Scientist: The target is an anti-sigma factor antagonist from Hydrogenophilales bacterium 28-61-23: MQIKLEAAPNKAVLKLNGRFDFHSHRDFRTAYEDAMQETGVHEIVIDFQDVDYLDSSALGMLLLLREKSEAVGKTVSLTGLQGMVKQVLEIANFGKLFTVTG

The starting design is a 76-residue minibinder: SNLEEVFMKIFELLDEVLQNLGDKEVAEELLEEVFEILEDAEEEIEEMEGEEAEEYKDAVRMYKLFARYLVKLVNQ

Structure prediction before any mutation:
Amino acid sequence: MQIKLEAAPNKAVLKLNGRFDFHSHRDFRTAYEDAMQETGVHEIVIDFQDVDYLDSSALGMLLLLREKSEAVGKTVSLTGLQGMVKQVLEIANFGKLFTVTG
Amino acid sequence: SNLEEVFMKIFELLDEVLQNLGDKEVAEELLEEVFEILEDAEEEIEEMEGEEAEEYKDAVRMYKLFARYLVKLVNQ
Repeated sequence: MQIKLEAAPNKAVLKLNGRFDFHSHRDFRTAYEDAMQETGVHEIVIDFQDVDYLDSSALGMLLLLREKSEAVGKTVSLTGLQGMVKQVLEIANFGKLFTVTG
Repeated sequence: SNLEEVFMKIFELLDEVLQNLGDKEVAEELLEEVFEILEDAEEEIEEMEGEEAEEYKDAVRMYKLFARYLVKLVNQ
């Protein structure tokens, strides 16, 4: 999986490309930890538009991101949900845990 | 490493829980196994130091959060 960080006013957008699975753990952690250290960033947005597959480890990674972000007073939003990704997140009822936009 | 195989096993079990959310007995048995494996992994990781140990601690925390969340979901 490749991750592109795009800056916007008050937020960091992590654009994910490819498969969000167990092998993505280190790269995903590095990307969001970089975003969390930005003083002007108050919201971390995970963009799934170009993600065609995710597994159960991806759900765990999102939960860990949420926990770490809350600890530093930042929020997490999910956007670009479509296809199988949207279905999996709906099955896991993640709409109750995250702000879903787009 | 041996811990990477342990984490692959945990992932497979949690993926199976997601496929069995409508079968409470099956899901609970799978989650029980996940928690046992996580406990063993935590004990092994406590003896480790450095950046690699921190990555494994994050992975354990990640799976614990997910497993605990799935317990809530199964018991709704």

What does the site look like?

Colleague: It is mostly helical. Binder helix 3 lies across the target's G60, M61, L63 and L64, with charged target residues such as R26, R29 and K68 toward one end and A92 and F94 toward the other. Binder helix 1 meets target F22, D55 and S56. All structures and binding effects here are model predictions, so experiments might show something different.

Scientist: True or false: L to A at position 21, with M to L at position 62, would boost the binder's affinity.

Colleague: False; predicted affinity drops sharply. In helix 3, binder M62 rests against target G60, M61 and L64, whereas leucine reaches S57 and M61. Alanine at loop position 21 loses a light touch on target I91, and binder L18 shifts from target S56 and L59 to I91 and A92. Either mutation could be responsible, and neither is kept.

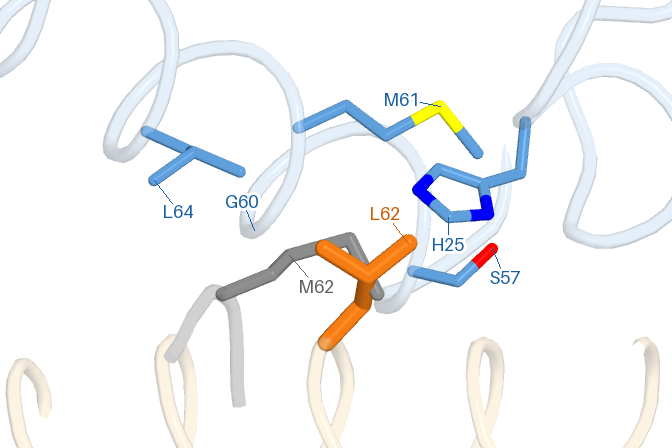
M to L at position 62 beside target H25, S57, G60, M61 and L64, with the old side chain gray, the new one orange and target residues blue. Dashes in these pictures mark polar contacts in a single prediction; some don't hold up in repeat predictions, and the text doesn't count them.

Scientist: Would a variant with D to A at position 15 and F to Q at position 66 be a stronger or a weaker candidate?

Colleague: Neither; it is predicted to be equivalent, so the parent sequence stays. Position 15, in helix 1, only grazes target S56 either way. In helix 3, F66 lies against target S56, L59, G60 and L63. Glutamine keeps L59 and G60 and hydrogen-bonds to the backbone of S56 and G60, which may offset losing the ring.

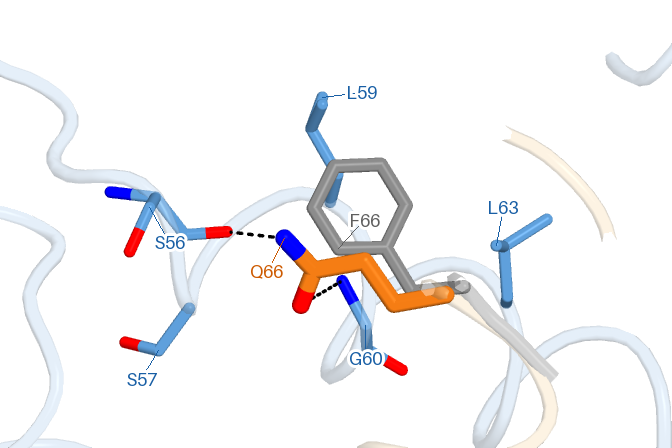
F to Q at position 66, with target S56, S57, L59, G60 and L63.

Scientist: Does L to M at position 21 make this a better binder?

Colleague: No, a worse one in the predictions. Methionine has no lasting target contact where leucine brushes I91, and binder L18 loses target L59. Perhaps the branched leucine helps position this loop and the neighboring helix.

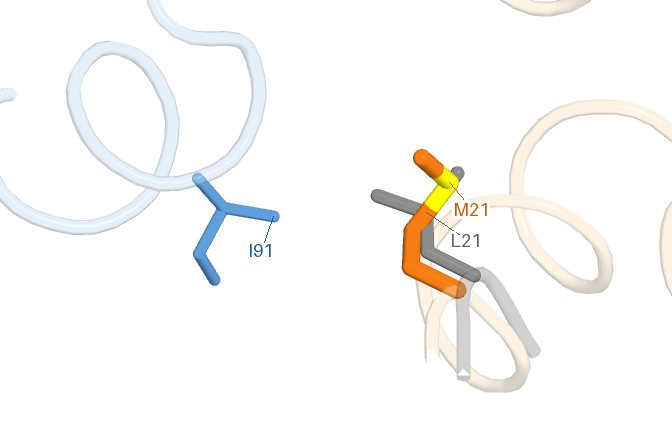
L to M at position 21, with target I91.

Scientist: Tell me whether D to E at position 58, with A to I at position 59, binds better or worse than the parent sequence.

Colleague: Better, as modelled, and this becomes the parent sequence. Both positions are in helix 3. Either acid at 58 forms salt bridges with target R29 and K68, touches L64 and sits near the like-charged E33. At 59, alanine scarcely reaches target H25, while isoleucine settles against F22 and H25. Binder E55 also gains a hydrogen bond to H25. The added nonpolar contact is a plausible cause, but neither mutation is tested alone.

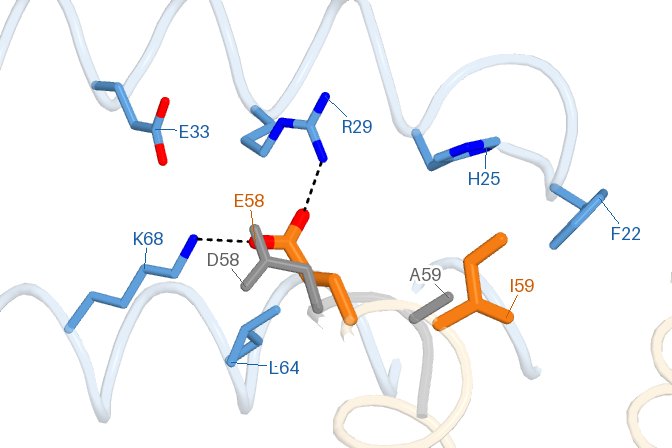
D to E at position 58 and A to I at position 59, with target F22, H25, R29, E33, L64 and K68.

Scientist: After E to Q at position 55, does the binder attach better than before?

Colleague: No, it is expected to attach less well. E55, in helix 3, forms a salt bridge with target R26 and a hydrogen bond with H25. Glutamine merely skims R26 and R29. Since it is similar in size but neutral, the negative charge probably matters, and E55 stays.

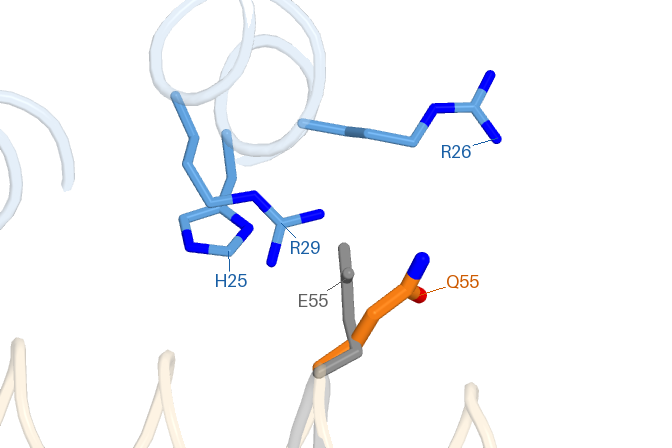
E to Q at position 55, with target H25, R26 and R29.

Scientist: True or false: L to M at position 14 would raise affinity.

Colleague: False; computed affinity stays level, and leucine is retained. Both side chains sit at the fringe of the interface in helix 1, just touching target S56. Binder L65 loses its contact with target L63 at no apparent cost.

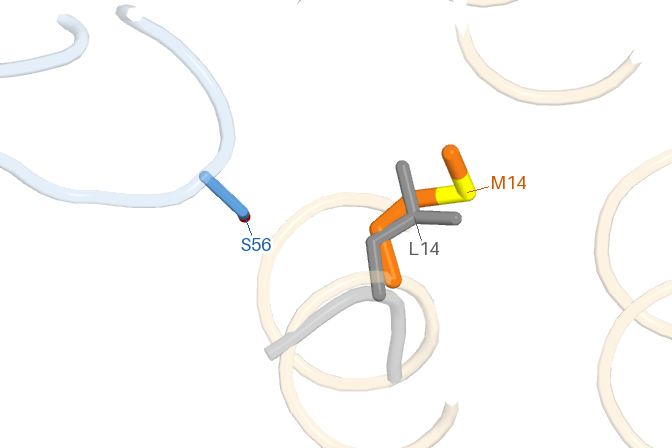
L to M at position 14, with target S56.

Scientist: Would I to L at position 59 give a stronger or a weaker candidate?

Colleague: Neither; it seems equivalent in the model. Leucine covers target F22 and H25 as isoleucine does, suggesting that this spot accepts either branching pattern in a nonpolar side chain of this size. The parent sequence keeps I59.

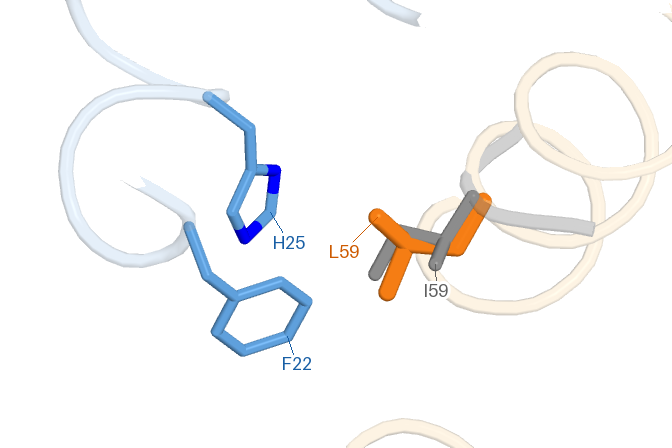
I to L at position 59, with target F22 and H25.

Scientist: Does D to H at position 15 improve the binder?

Colleague: No, predicted binding is worse, so D15 stays. Aspartate and histidine both make only glancing contact with target S56, and the contacts don't explain the decline.

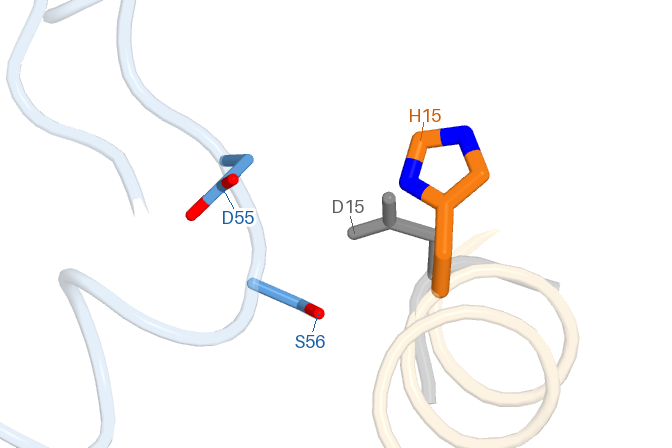
D to H at position 15, with target D55 and S56.

Scientist: Tell me whether Y to H at position 69 leaves binding better or worse.

Colleague: Better, by prediction, and H69 is carried forward. In helix 3, tyrosine hydrogen-bonds to the backbone of target A92 and N93 and leans on A92, F94 and L97. Histidine keeps the A92 bond and the contacts with F94 and L97. Meanwhile, binder F66 reaches target F94, and the backbone of binder D15 bonds to target S56. The smaller ring may let the rest of the binder seat more closely.

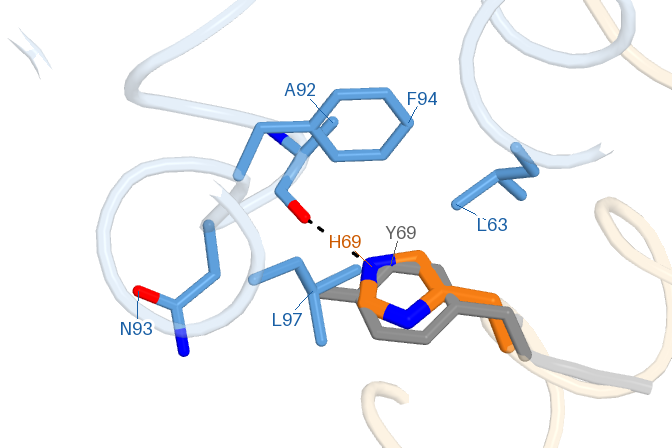
Y to H at position 69, with target L63, A92, N93, F94 and L97.

Scientist: Can you say whether the binder attaches better after M to F at position 62?

Colleague: Yes, it is predicted to attach far better, and F62 joins the parent sequence. Methionine at this stage contacts target F22, G60, M61 and L64. Phenylalanine holds all of those and adds H25 and S57. Binder F11 also gains target F22, and binder E55 now rests against H25. Target G60 has no side chain, so it likely leaves a hollow that the broad ring fills well.

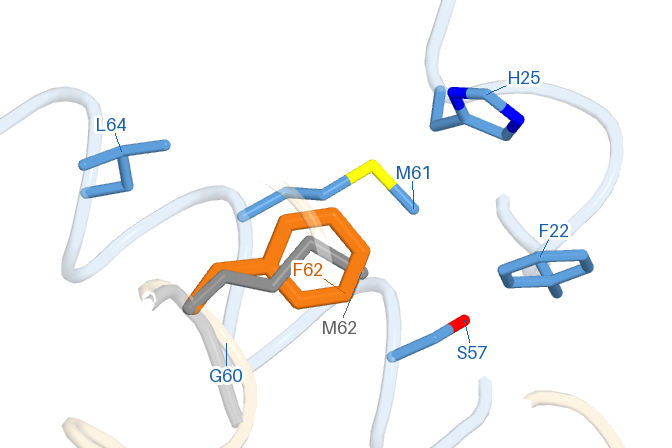
M to F at position 62, with target F22, H25, S57, G60, M61 and L64.

Scientist: True or false: F to Q at position 7, with L to E at position 21, would boost affinity.

Colleague: False; modelled affinity falls steeply, and both are dropped. Glutamine in helix 1 still meets target F22, and glutamate still grazes I91. However, binder M8 loses F22, and binder D15 loses hydrogen bonds with target S56. Making these nonpolar positions polar may unsettle helix 1, though their effects can't be separated.

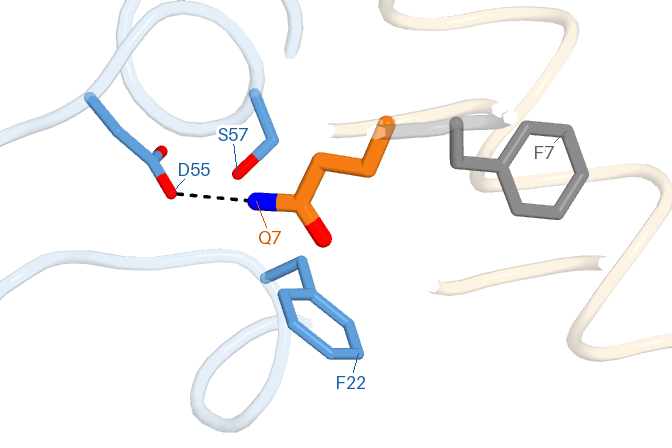
F to Q at position 7, with the old binder laid onto the new pose and target F22, D55 and S57 drawn.

Scientist: Would the variant with E to F at position 55 and F to V at position 62 be stronger or weaker?

Colleague: Much weaker, the prediction suggests. Phenylalanine at 55 stays against target H25 and R26 but cannot form the salt bridge. Valine at 62 keeps target G60, M61 and L64 but falls short of F22, H25 and S57. Given the single mutations at these positions, both losses probably contribute. The parent sequence stands.

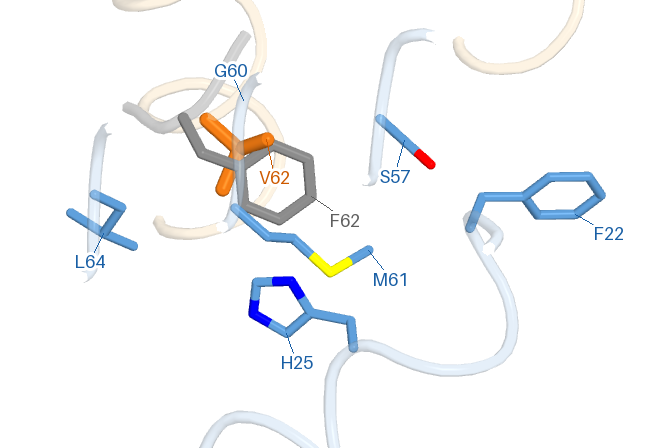
F to V at position 62, with target F22, H25, S57, G60, M61 and L64.

Scientist: Does Y to N at position 63, with F to M at position 66, make a better binder?

Colleague: No, computed binding is about the same, and neither is adopted. In helix 3, asparagine gives up tyrosine's contact with target S57. Methionine keeps target L59 and L63 but loses S56 and F94, while binder F11 and L18 pick up contacts with S56. Those may compensate, or these rings may simply be dispensable.

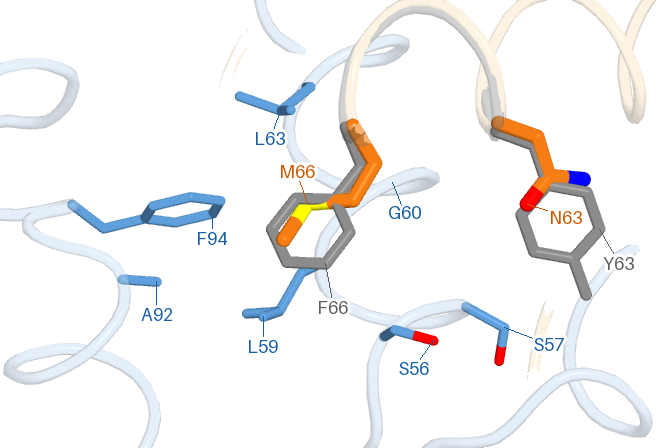
F to M at position 66 and Y to N at position 63, with target S56, S57, L59, G60, L63, A92 and F94.

Scientist: Tell me whether L to A at position 65, with F to Q at position 66, binds better or worse than the parent sequence.

Colleague: Worse, according to the model, so neither is kept. L65, in helix 3, spans target L63, L64 and E67, while alanine reaches only L63. Glutamine at 66 bonds to the backbone of target S56 but loses L63 and F94. Binder F7, M8 and F11 all come away from target F22. The earlier tolerance of Q66 points toward the alanine, although that variant has a different background.

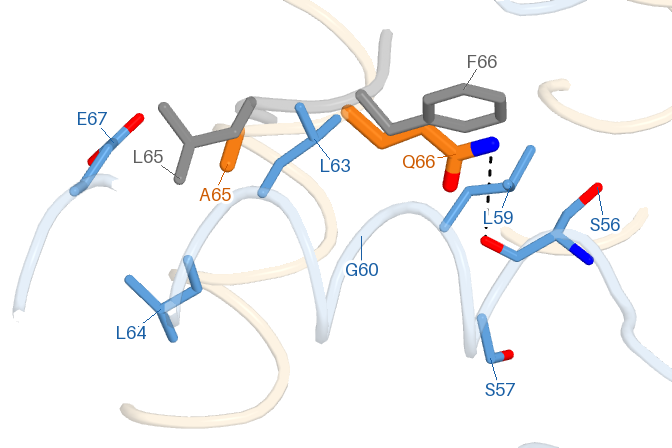
F to Q at position 66 and L to A at position 65, with target S56, S57, L59, G60, L63, L64 and E67.

Scientist: After L to K at position 65, does the binder attach better?

Colleague: No, it is predicted to attach far less well, and L65 stays. Lysine keeps target L63 and gains a salt bridge with E67, but loses L64. Binder F11 also loses target F22, and binder D15 loses hydrogen bonds with target S56. The ion pair apparently cannot repay the cost of putting a charge beside this nonpolar patch.

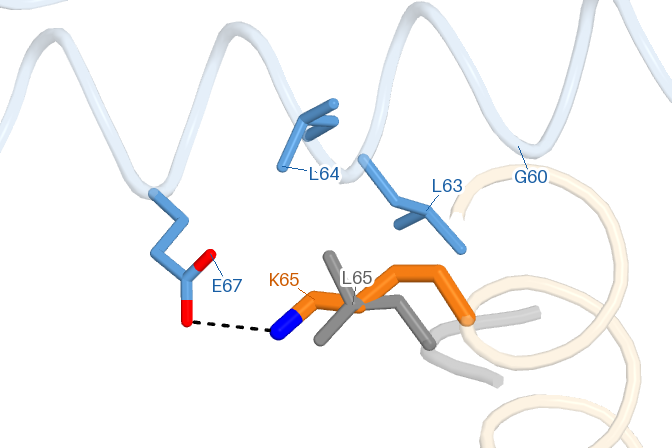
L to K at position 65, with target G60, L63, L64 and E67.

Scientist: True or false: R to I at position 61 would increase affinity.

Colleague: False; predicted affinity holds level, and R61 remains. This helix 3 arginine forms a salt bridge with target E67, whereas isoleucine only brushes L64. That bridge seems to add little, as is common for ion pairs exposed to water.

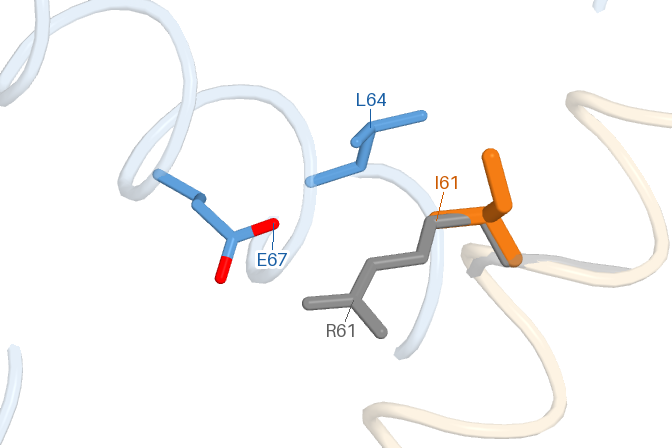
R to I at position 61, with target L64 and E67.

Scientist: Which design comes out best overall?

Colleague: The one combining D to E at position 58, A to I at position 59, M to F at position 62 and Y to H at position 69. It is predicted to bind far better than the start, with a confidently modelled interface: SNLEEVFMKIFELLDEVLQNLGDKEVAEELLEEVFEILEDAEEEIEEMEGEEAEEYKEIVRFYKLFARHLVKLVNQ

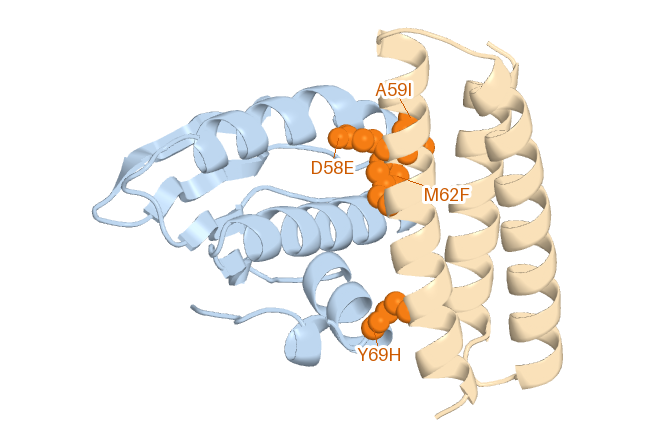
The whole final complex, with the target pale blue, the binder pale orange and side chains that differ from the start as orange spheres.

Scientist: What does this target want from a binder?

Colleague: The predictions favor a nonpolar center on binder helix 3: phenylalanine at 62 over target G60, isoleucine or leucine at 59 against F22 and H25, and leucine at 65 against L63 and L64. Around it, they favor glutamate at 55 facing target R26 and histidine at 69 by A92 and F94, while an acid at 58 pairs with R29 and K68. The best design also keeps binder F7, M8 and F11 against target F22.

Binder positions 14, 61, 63 and 66 appear more forgiving. The predictions argue against removing the charge at 55, adding one at 65 or placing histidine at 15. Variants with leucine or valine at 62 also fare poorly, though each carries another mutation. So does every variant replacing binder L21, a sign that a residue with little target contact can still matter.